The target was a bacterial acyl-CoA thioesterase.

Target sequence: MLMAVHRFAYRIPLYETDMGQAVYHGNYFHFFELAREACLREIGFPYPRLVAQKLHLAIVEAHCCYRQSLTYNEEIEIISTILQIKSRSLKFRQQLVKSASGQLATDIHLTMVCINADGKPVALPPEFRAQLEAWQGQAELP

Starting nanobody (VHH), numbered sequentially rather than by an antibody scheme: QVQLVETGGGLVQPGGSLRLSCTASGFTLEDYVPTWYRQAPGKQRELVAVIFAGDDFTNYTDSVRGRFTISRDNTKNMVYLQMNSLKPEDTAVYYCNVVANKSWGQGTQVTVSS

A model of the two together, with the target as the first chain:
Amino acid sequence: MLMAVHRFAYRIPLYETDMGQAVYHGNYFHFFELAREACLREIGFPYPRLVAQKLHLAIVEAHCCYRQSLTYNEEIEIISTILQIKSRSLKFRQQLVKSASGQLATDIHLTMVCINADGKPVALPPEFRAQLEAWQGQAELP
Amino acid sequence: QVQLVETGGGLVQPGGSLRLSCTASGFTLEDYVPTWYRQAPGKQRELVAVIFAGDDFTNYTDSVRGRFTISRDNTKNMVYLQMNSLKPEDTAVYYCNVVANKSWGQGTQVTVSS
Repeated sequence: MLMAVHRFAYRIPLYETDMGQAVYHGNYFHFFELAREACLREIGFPYPRLVAQKLHLAIVEAHCCYRQSLTYNEEIEIISTILQIKSRSLKFRQQLVKSASGQLATDIHLTMVCINADGKPVALPPEFRAQLEAWQGQAELP
Repeated sequence: QVQLVETGGGLVQPGGSLRLSCTASGFTLEDYVPTWYRQAPGKQRELVAVIFAGDDFTNYTDSVRGRFTISRDNTKNMVYLQMNSLKPEDTAVYYCNVVANKSWGQGTQVTVSS
């Protein structure tokens, strides 16, 4: 019985920071990707299964709001959910909070398109789509 | 310092409704991700509902989907859980929290029985 919200805990390593200072804004996408991979693994379709089919989920649109900086050794928690699943694409919503305070640090909406080895959009594999829909169908809301 | 106080629990018949309230103090709720958890006797505390910051997206555990609604009022610094079509298996102590916060309030008892 899955809740269609995935929670991922992470501690910011030194190499993600600029000389032990704040995390560069582009590096936040590393954390979001780790969270999405953990989510896919837990729902039963790990990302390597896409790779084995020579498929990739390419980000085609990202809207990221940065509210607080992150630093080395901070503990964070990322909450991930899927807002939309289409034939060839899906949209994630991810919110990153600081574990010490609970305060929201970053909010992101990501649109991802399934692409083949030639970089062309293709349909989500049926098994992958089915796993996502089973997980999200429990998240159907007013 | 995050402080959350739950109210609104009580005894209700199956099929009835209750609205739980959670008053937040010591912080601005708008910047947090509110949650409701519940703990039935002899069971682990389980996540029931979450509302993302900015209150534009909500999600629920499978057993309450379609019956419970989480909401928030940032101007009053409050979180709510509207519980409809209550069942005996919804009997639990209900807790309000925000994601990553490790401290728990006293909770509010909800009892659903004939």

Each effect reflects how a predicted interface scored, so structures and outcomes alike were computed, not measured.

## Variant 1: V33P, D56K, F57M

In the starting binder, Val33 of CDR1 touched target Ile79. In CDR2, Phe57 lay against target Thr81, Leu83 and Leu141, while Asp56 had no lasting partner. The variant scored far below the start and could not be placed reliably on the target. Proline may have distorted the backbone, but the charge reversal or the lost ring could also have mattered.

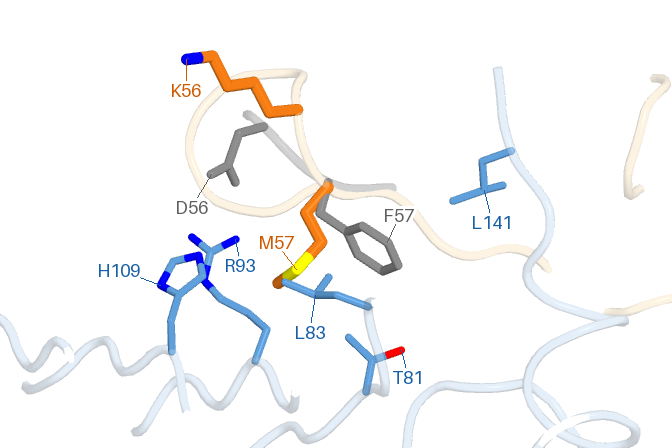
F57M and D56K laid onto the earlier pose near target Thr81, Leu83 and Arg93, with old side chains gray, new ones orange and target residues blue. Only one of the repeated predictions is pictured each time, with dashes for its possible hydrogen bonds; the text goes by what most predictions agree on, which may be fewer bonds.

## Variant 2: F52S, D56Q

Binder Phe52, in CDR2, rested on target strand residues Ile79, Thr81, Arg93 and Gln95. Replacing it with serine, alongside a substitution at the uninvolved Asp56, put the variant far below the parent sequence. No dependable binding arrangement emerged. A small polar side chain probably could not cover the surface the ring had occupied, although F52S was not tested alone.

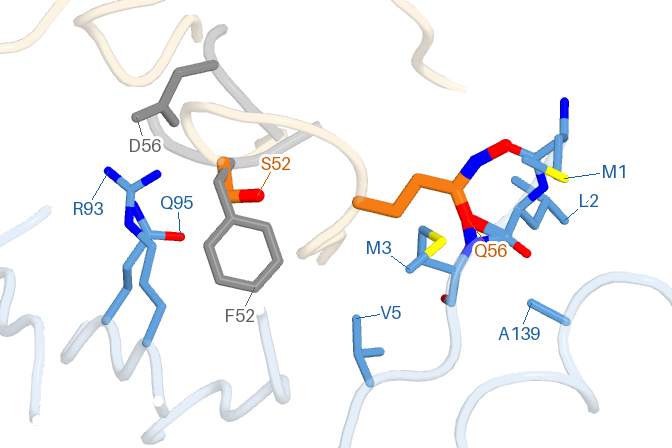
F52S and D56Q, with target residues including Val5, Arg93 and Gln95.

## Variant 3: Y32W, F52L, A53Q

Phe52 changed again, now with binder Tyr32, which touched target Gly102 and Gln103, and binder Ala53, whose backbone hydrogen-bonded to target Arg93 and Gln95. This combination scored far below the parent sequence. Its placement was uncertain, so contacts could not show which substitution was responsible.

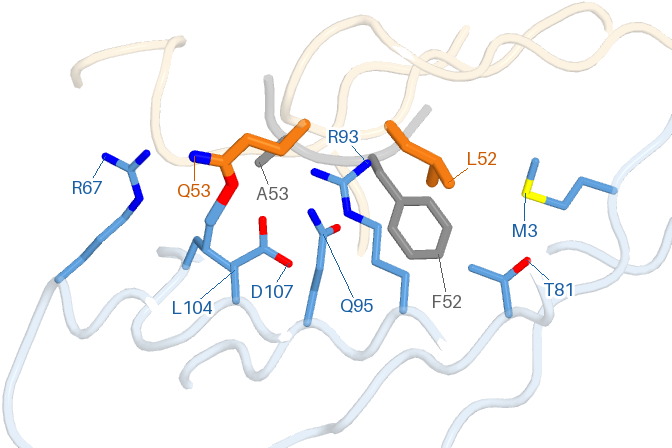
F52L and A53Q, with target Arg93, Gln95 and Leu104 among the residues drawn.

## Variant 4: D31E, V33I, T58Y, N59P

In CDR1, Asp31 shared a backbone hydrogen bond with target Leu104, and Val33 met target Ile79. In CDR2, Thr58 had no regular partner, while Asn59 bonded to the backbone of target Ala4 and touched target Val5 and Ala139. The result fell far below the parent sequence.

Glu31 added a hydrogen bond to target Gln103, Ile33 shifted to target Gln95 and Val97, and Tyr58 stayed unengaged. Pro59 touched target Met3 and Val5, but proline cannot donate a hydrogen bond, and losing the link to Ala4 may have outweighed the gains.

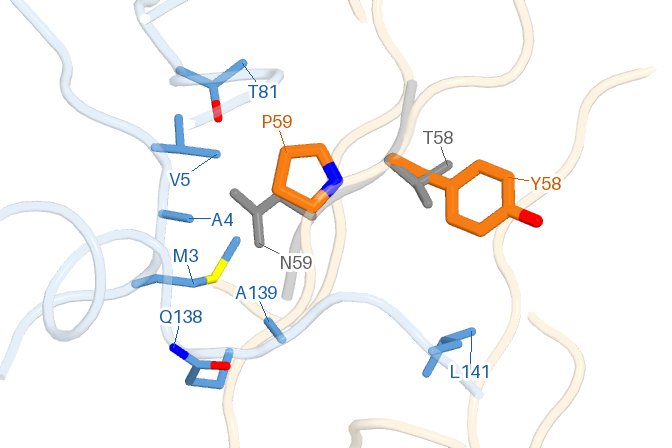
N59P and T58Y, shown with target Met3, Ala4 and Val5.

## Variant 5: F52L, F57N, T58H, V99E

These substitutions removed both CDR2 rings around target Thr81, changed the noncontacting Thr58, and replaced CDR3 Val99, which sat against target Glu77, Ile79 and Val97. The variant scored far below the parent sequence, with no reliable pose. Glutamate at 99 would put negative charge beside an acid and two hydrophobic side chains, a plausible but unisolated cause.

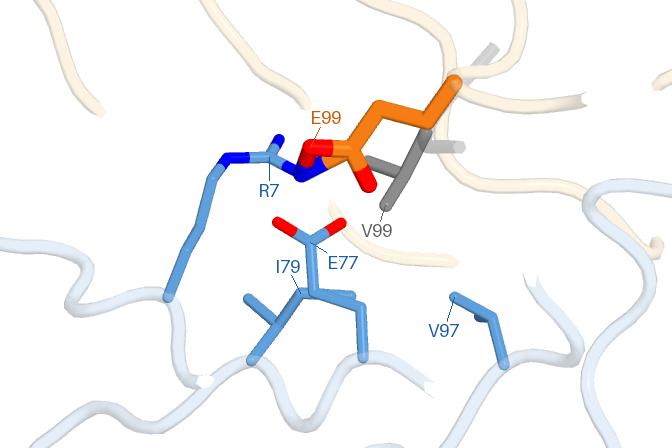
V99E, with target Arg7, Glu77, Ile79 and Val97.

## Variant 6: G54L, V99I

Binder Gly54, in CDR2, had no persistent contact, and Val99 faced the same patch around target Ile79. With both enlarged, the variant scored above the start and became the parent sequence.

Leu54 reached target Leu104 and Asp107. Ile99 kept target Glu77 and Ile79 while trading Val97 for Arg7. The larger hydrophobic side chains probably buried more surface, though their contributions could not be separated.

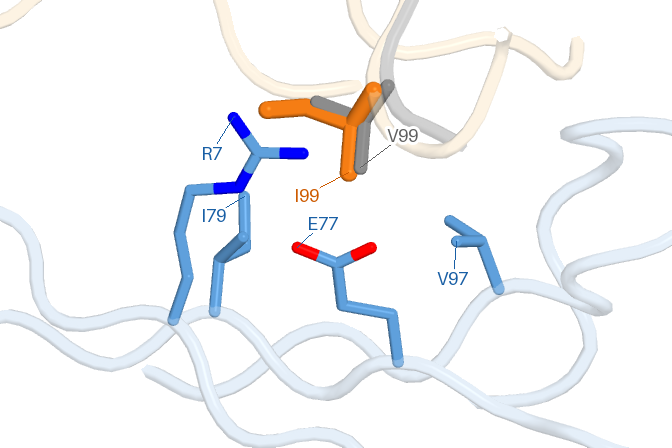
V99I among target Arg7, Glu77, Ile79 and Val97.

## Variant 7: V50F, F52H, N59L

In the new parent's CDR2, Val50 touched target Val5, Phe52 covered its strand patch, and Asn59 hydrogen-bonded to target Ala4 and Thr81. Changing all three gave a variant that scored below the parent sequence.

Phe50 reached target Ile79, whereas His52 left it and bonded to Thr81. Leu59 merely touched Thr81, and binder Tyr37 lost its bond to target Arg7. Giving up the polar links at 59 may have contributed to the decline.

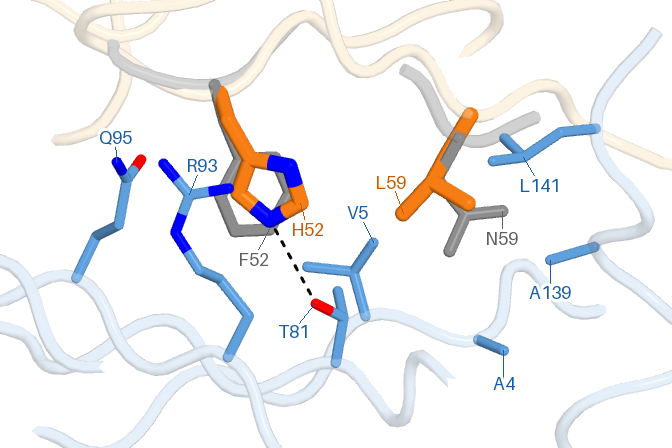
N59L and F52H, with target Ala4, Thr81, Arg93 and Gln95.

## Variant 8: F52L, F57V

Binder Phe52 spanned target Ile79, Thr81, Arg93 and Gln95, and Phe57 covered target Thr81 and Leu83. With smaller aliphatic residues at both positions, the variant scored about level with the parent sequence, which was retained.

Leu52 kept only Gln95 and Val57 only Leu83. The thinner contacts did not explain the unchanged result, but it cautioned against blaming F52L alone for variants 3 and 5.

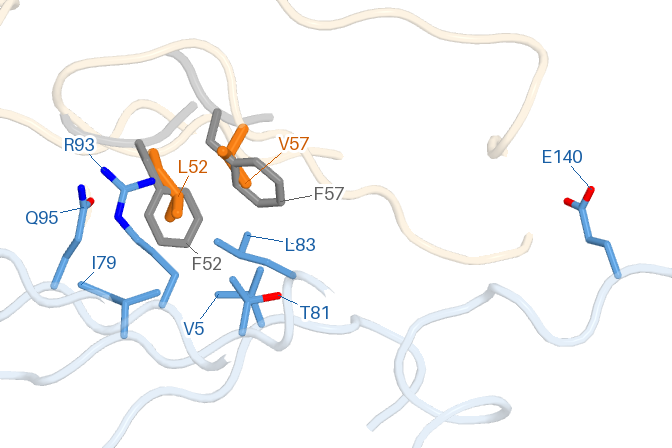
F52L and F57V, with target Ile79, Thr81, Leu83 and Gln95.

## Variant 9: F52Y, F57K, T58S

Here binder Phe52 gained a hydroxyl over the target strands, Phe57 became lysine beside target Thr81 and Leu83, and the unengaged Thr58 became serine. The variant landed far below the parent sequence and had no trustworthy pose. The hydroxyl may have been hard to accommodate, or the charge ill suited to Leu83.

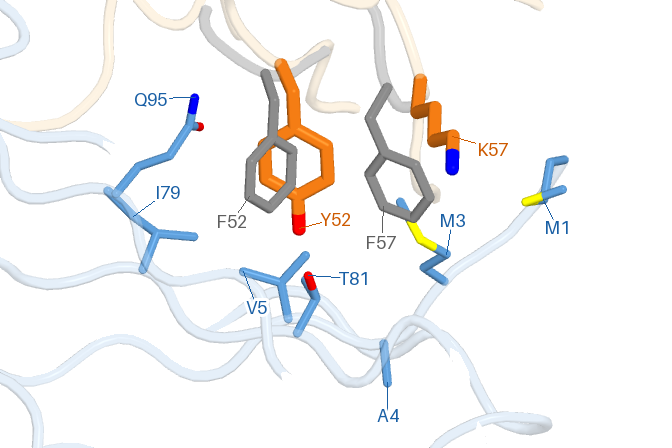
F52Y and F57K, with target residues including Val5, Ile79 and Thr81.

## Variant 10: F52W, A53V, N59R

Three CDR2 residues grew: Phe52 on the target strands, Ala53 with its backbone bonds to target Arg93 and Gln95, and Asn59, linked to target Ala4 and Thr81. The variant scored roughly even with the parent sequence and was not carried forward.

Trp52 added target Val5, and Val53 added target Leu104 while keeping its backbone bonds. Arg59 bonded to target Thr81 and the backbone of Ile82, giving up Ala4. There was apparently room for these larger residues, though gains and costs may have cancelled.

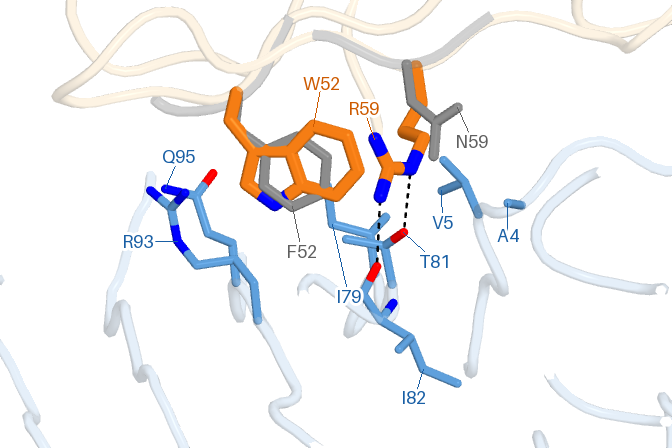
N59R and F52W, with target Val5, Ile79, Thr81 and Ile82.

## Variant 11: D31N, N59R, A100T

In the parent, binder Asp31 formed a salt bridge with target Arg67 besides its backbone bond to Leu104. Binder Asn59 still held target Ala4 and Thr81, and CDR3 Ala100 touched target Ser99. This variant scored above the parent sequence and replaced it.

Asn31 kept the backbone bond without the salt bridge. Arg59 hydrogen-bonded to target Thr81, Gln136 and the Ile82 backbone, while Thr100 bonded to the target Ser99 backbone and touched Glu77. Arginine's reach and threonine's hydroxyl probably supplied polar links that more than repaid the lost charge pair.

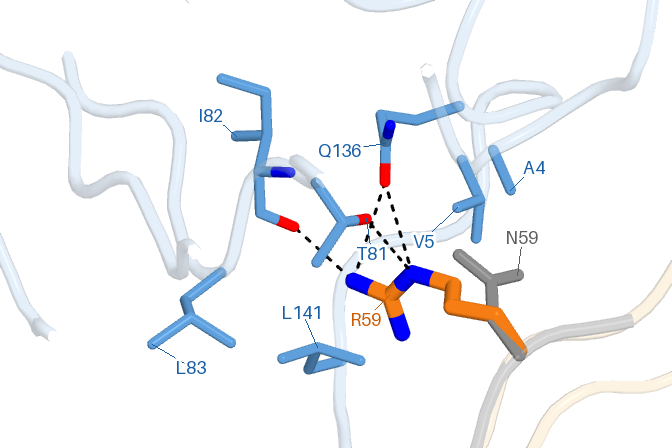
N59R, with target Val5, Thr81, Ile82 and Gln136.

## Variant 12: L29V, V33I, P34M, F57V

Binder Leu29 and Pro34, in CDR1, made no consistent target contact. Val33 touched target Ile79, and Phe57 lay on target Thr81 and Leu83. Together the substitutions scored above the parent sequence, and all four were carried forward.

Ile33 spanned target Ile79, Gln95 and Val97, while Val57 kept Leu83. Binder Ile99 gained a backbone bond to target Arg7 as binder Tyr37 lost its own bond there. Fuller packing at 33 may have helped, although V33I had not rescued variant 4. Val29 and Met34 stayed off the target but could have reshaped the loop.

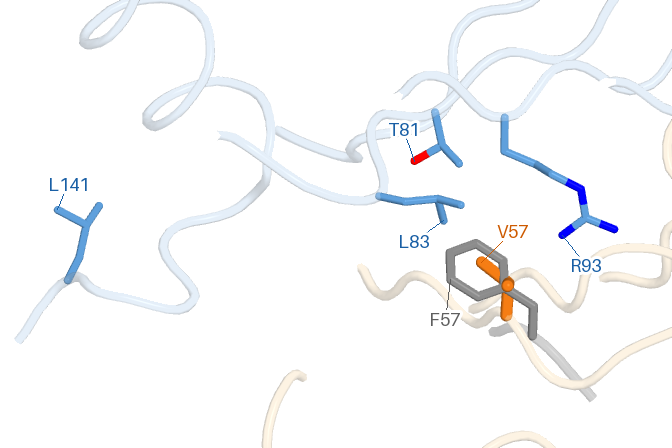
F57V, with target Thr81, Leu83, Arg93 and Leu141.

## Variant 13: R59N, T100A

Two binder positions returned to their starting residues. Arg59 had been bonding to target Thr81 and the Ile82 backbone, and Thr100 to the backbones of target Ser99 and Gly102. The reversion scored far below the parent sequence.

Asn59 bonded to target Ala4 and Thr81, Ala100 only touched Ser99, and binder Asn31 lost its backbone bond to target Leu104. This supported the value of Arg59 and Thr100 as a pair, perhaps as anchors on opposite sides of the site, without dividing the credit.

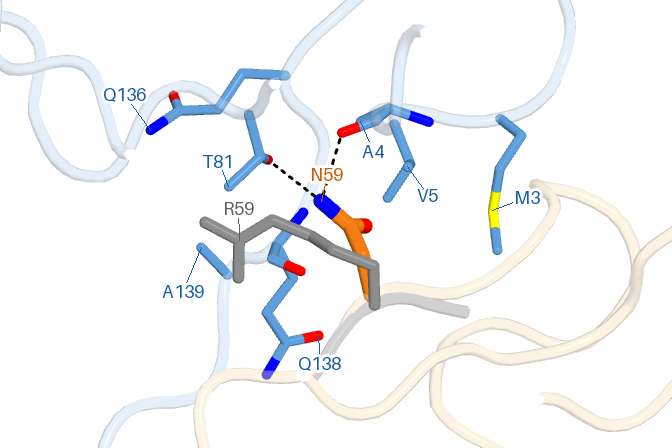
R59N, with target Ala4, Val5 and Thr81.

## Variant 14: I33F, A53R, L54Y, T100Y

Larger residues replaced binder Ile33 on target Ile79, Gln95 and Val97; Ala53 by target Gln95 and Leu104; Leu54 on target Arg67, Leu104 and Asp107; and Thr100 at the target's Ser99 loop. The variant came out far below the parent sequence, and its position on the target was unresolved. Crowding at already occupied sites was a likely reason.

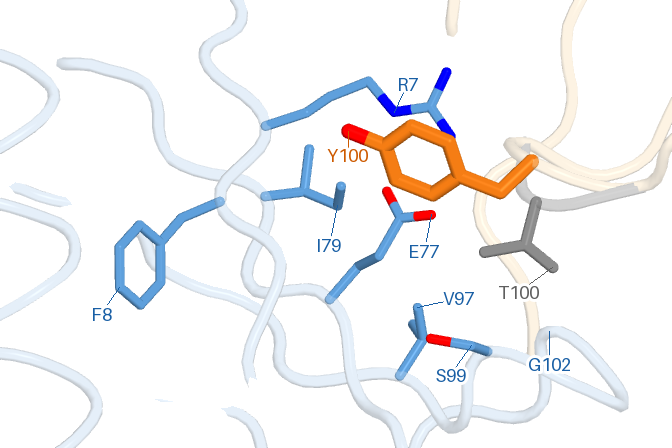
T100Y laid onto the earlier pose, with target Glu77, Val97, Ser99 and Gly102.

## Variant 15: F52I, R59K, T100M

Binder Phe52 now touched target Val5, Ile79, Thr81 and Gln95, while binder Arg59 and Thr100 bonded to the target backbone. Substituting all three left the variant far below the parent sequence.

Ile52 touched only target Arg93 and Gln95. Lys59 bonded to target Gln136 instead of Thr81 and Ile82, and Met100 lay against the Ser99 loop without hydrogen bonds. Binder Asn31 again lost its link to target Leu104. Positive charge and packing seemed unable to replace specific hydrogen bonds, though the lost ring may also have counted.

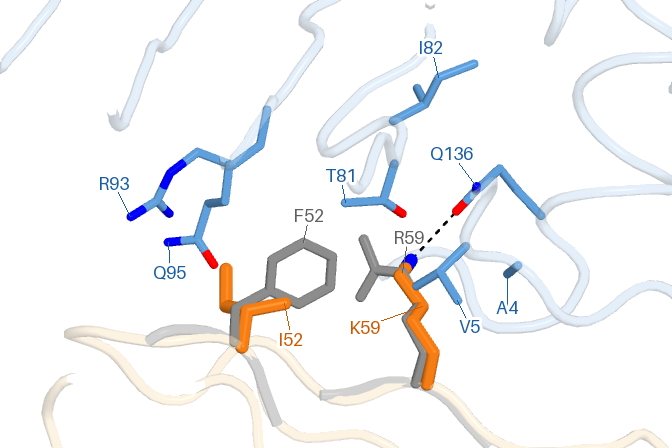
R59K and F52I, with target Thr81, Ile82, Gln95 and Gln136.

## The best design and what the target favored

Variant 12 was the best overall and scored far above the start, with a confidently predicted interface. It carried L29V, D31N, V33I, P34M, G54L, F57V, N59R, V99I and A100T.

Final sequence: QVQLVETGGGLVQPGGSLRLSCTASGFTVENYIMTWYRQAPGKQRELVAVIFALDDVTRYTDSVRGRFTISRDNTKNMVYLQMNSLKPEDTAVYYCNVITNKSWGQGTQVTVSS

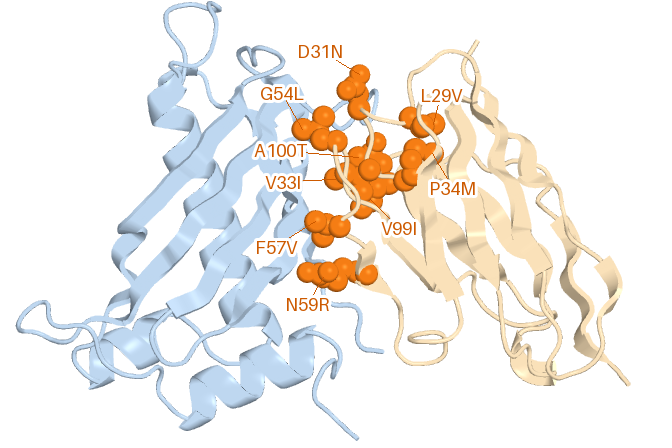
The whole final complex, with the target pale blue, the binder pale orange and side chains that differ from the start as orange spheres.

The predictions favored hydrophobic cover over the target strands around Ile79 and Gln95, supplied by binder Ile33, Phe52 and Ile99, with Leu54 extending to target Leu104. Leucine or tryptophan at 52 was tolerated in particular combinations, and valine at 57 sufficed against target Leu83.

Around that core, they favored hydrogen bonds to the target backbone: arginine at 59 reaching Ile82, threonine at 100 holding Ser99 and Gly102, and the binder's backbone at 31 pairing with Leu104. A small residue at 53 suited its backbone bond to target Gln95.

The predictions disfavored variants with proline at 33 or 59, polar residues at 52, lysine at 57, an acid at 99, joint replacement of Arg59 and Thr100, or several bulky additions at once. Because every substitution was tested alongside others, each of these preferences remained an inference about predicted binding.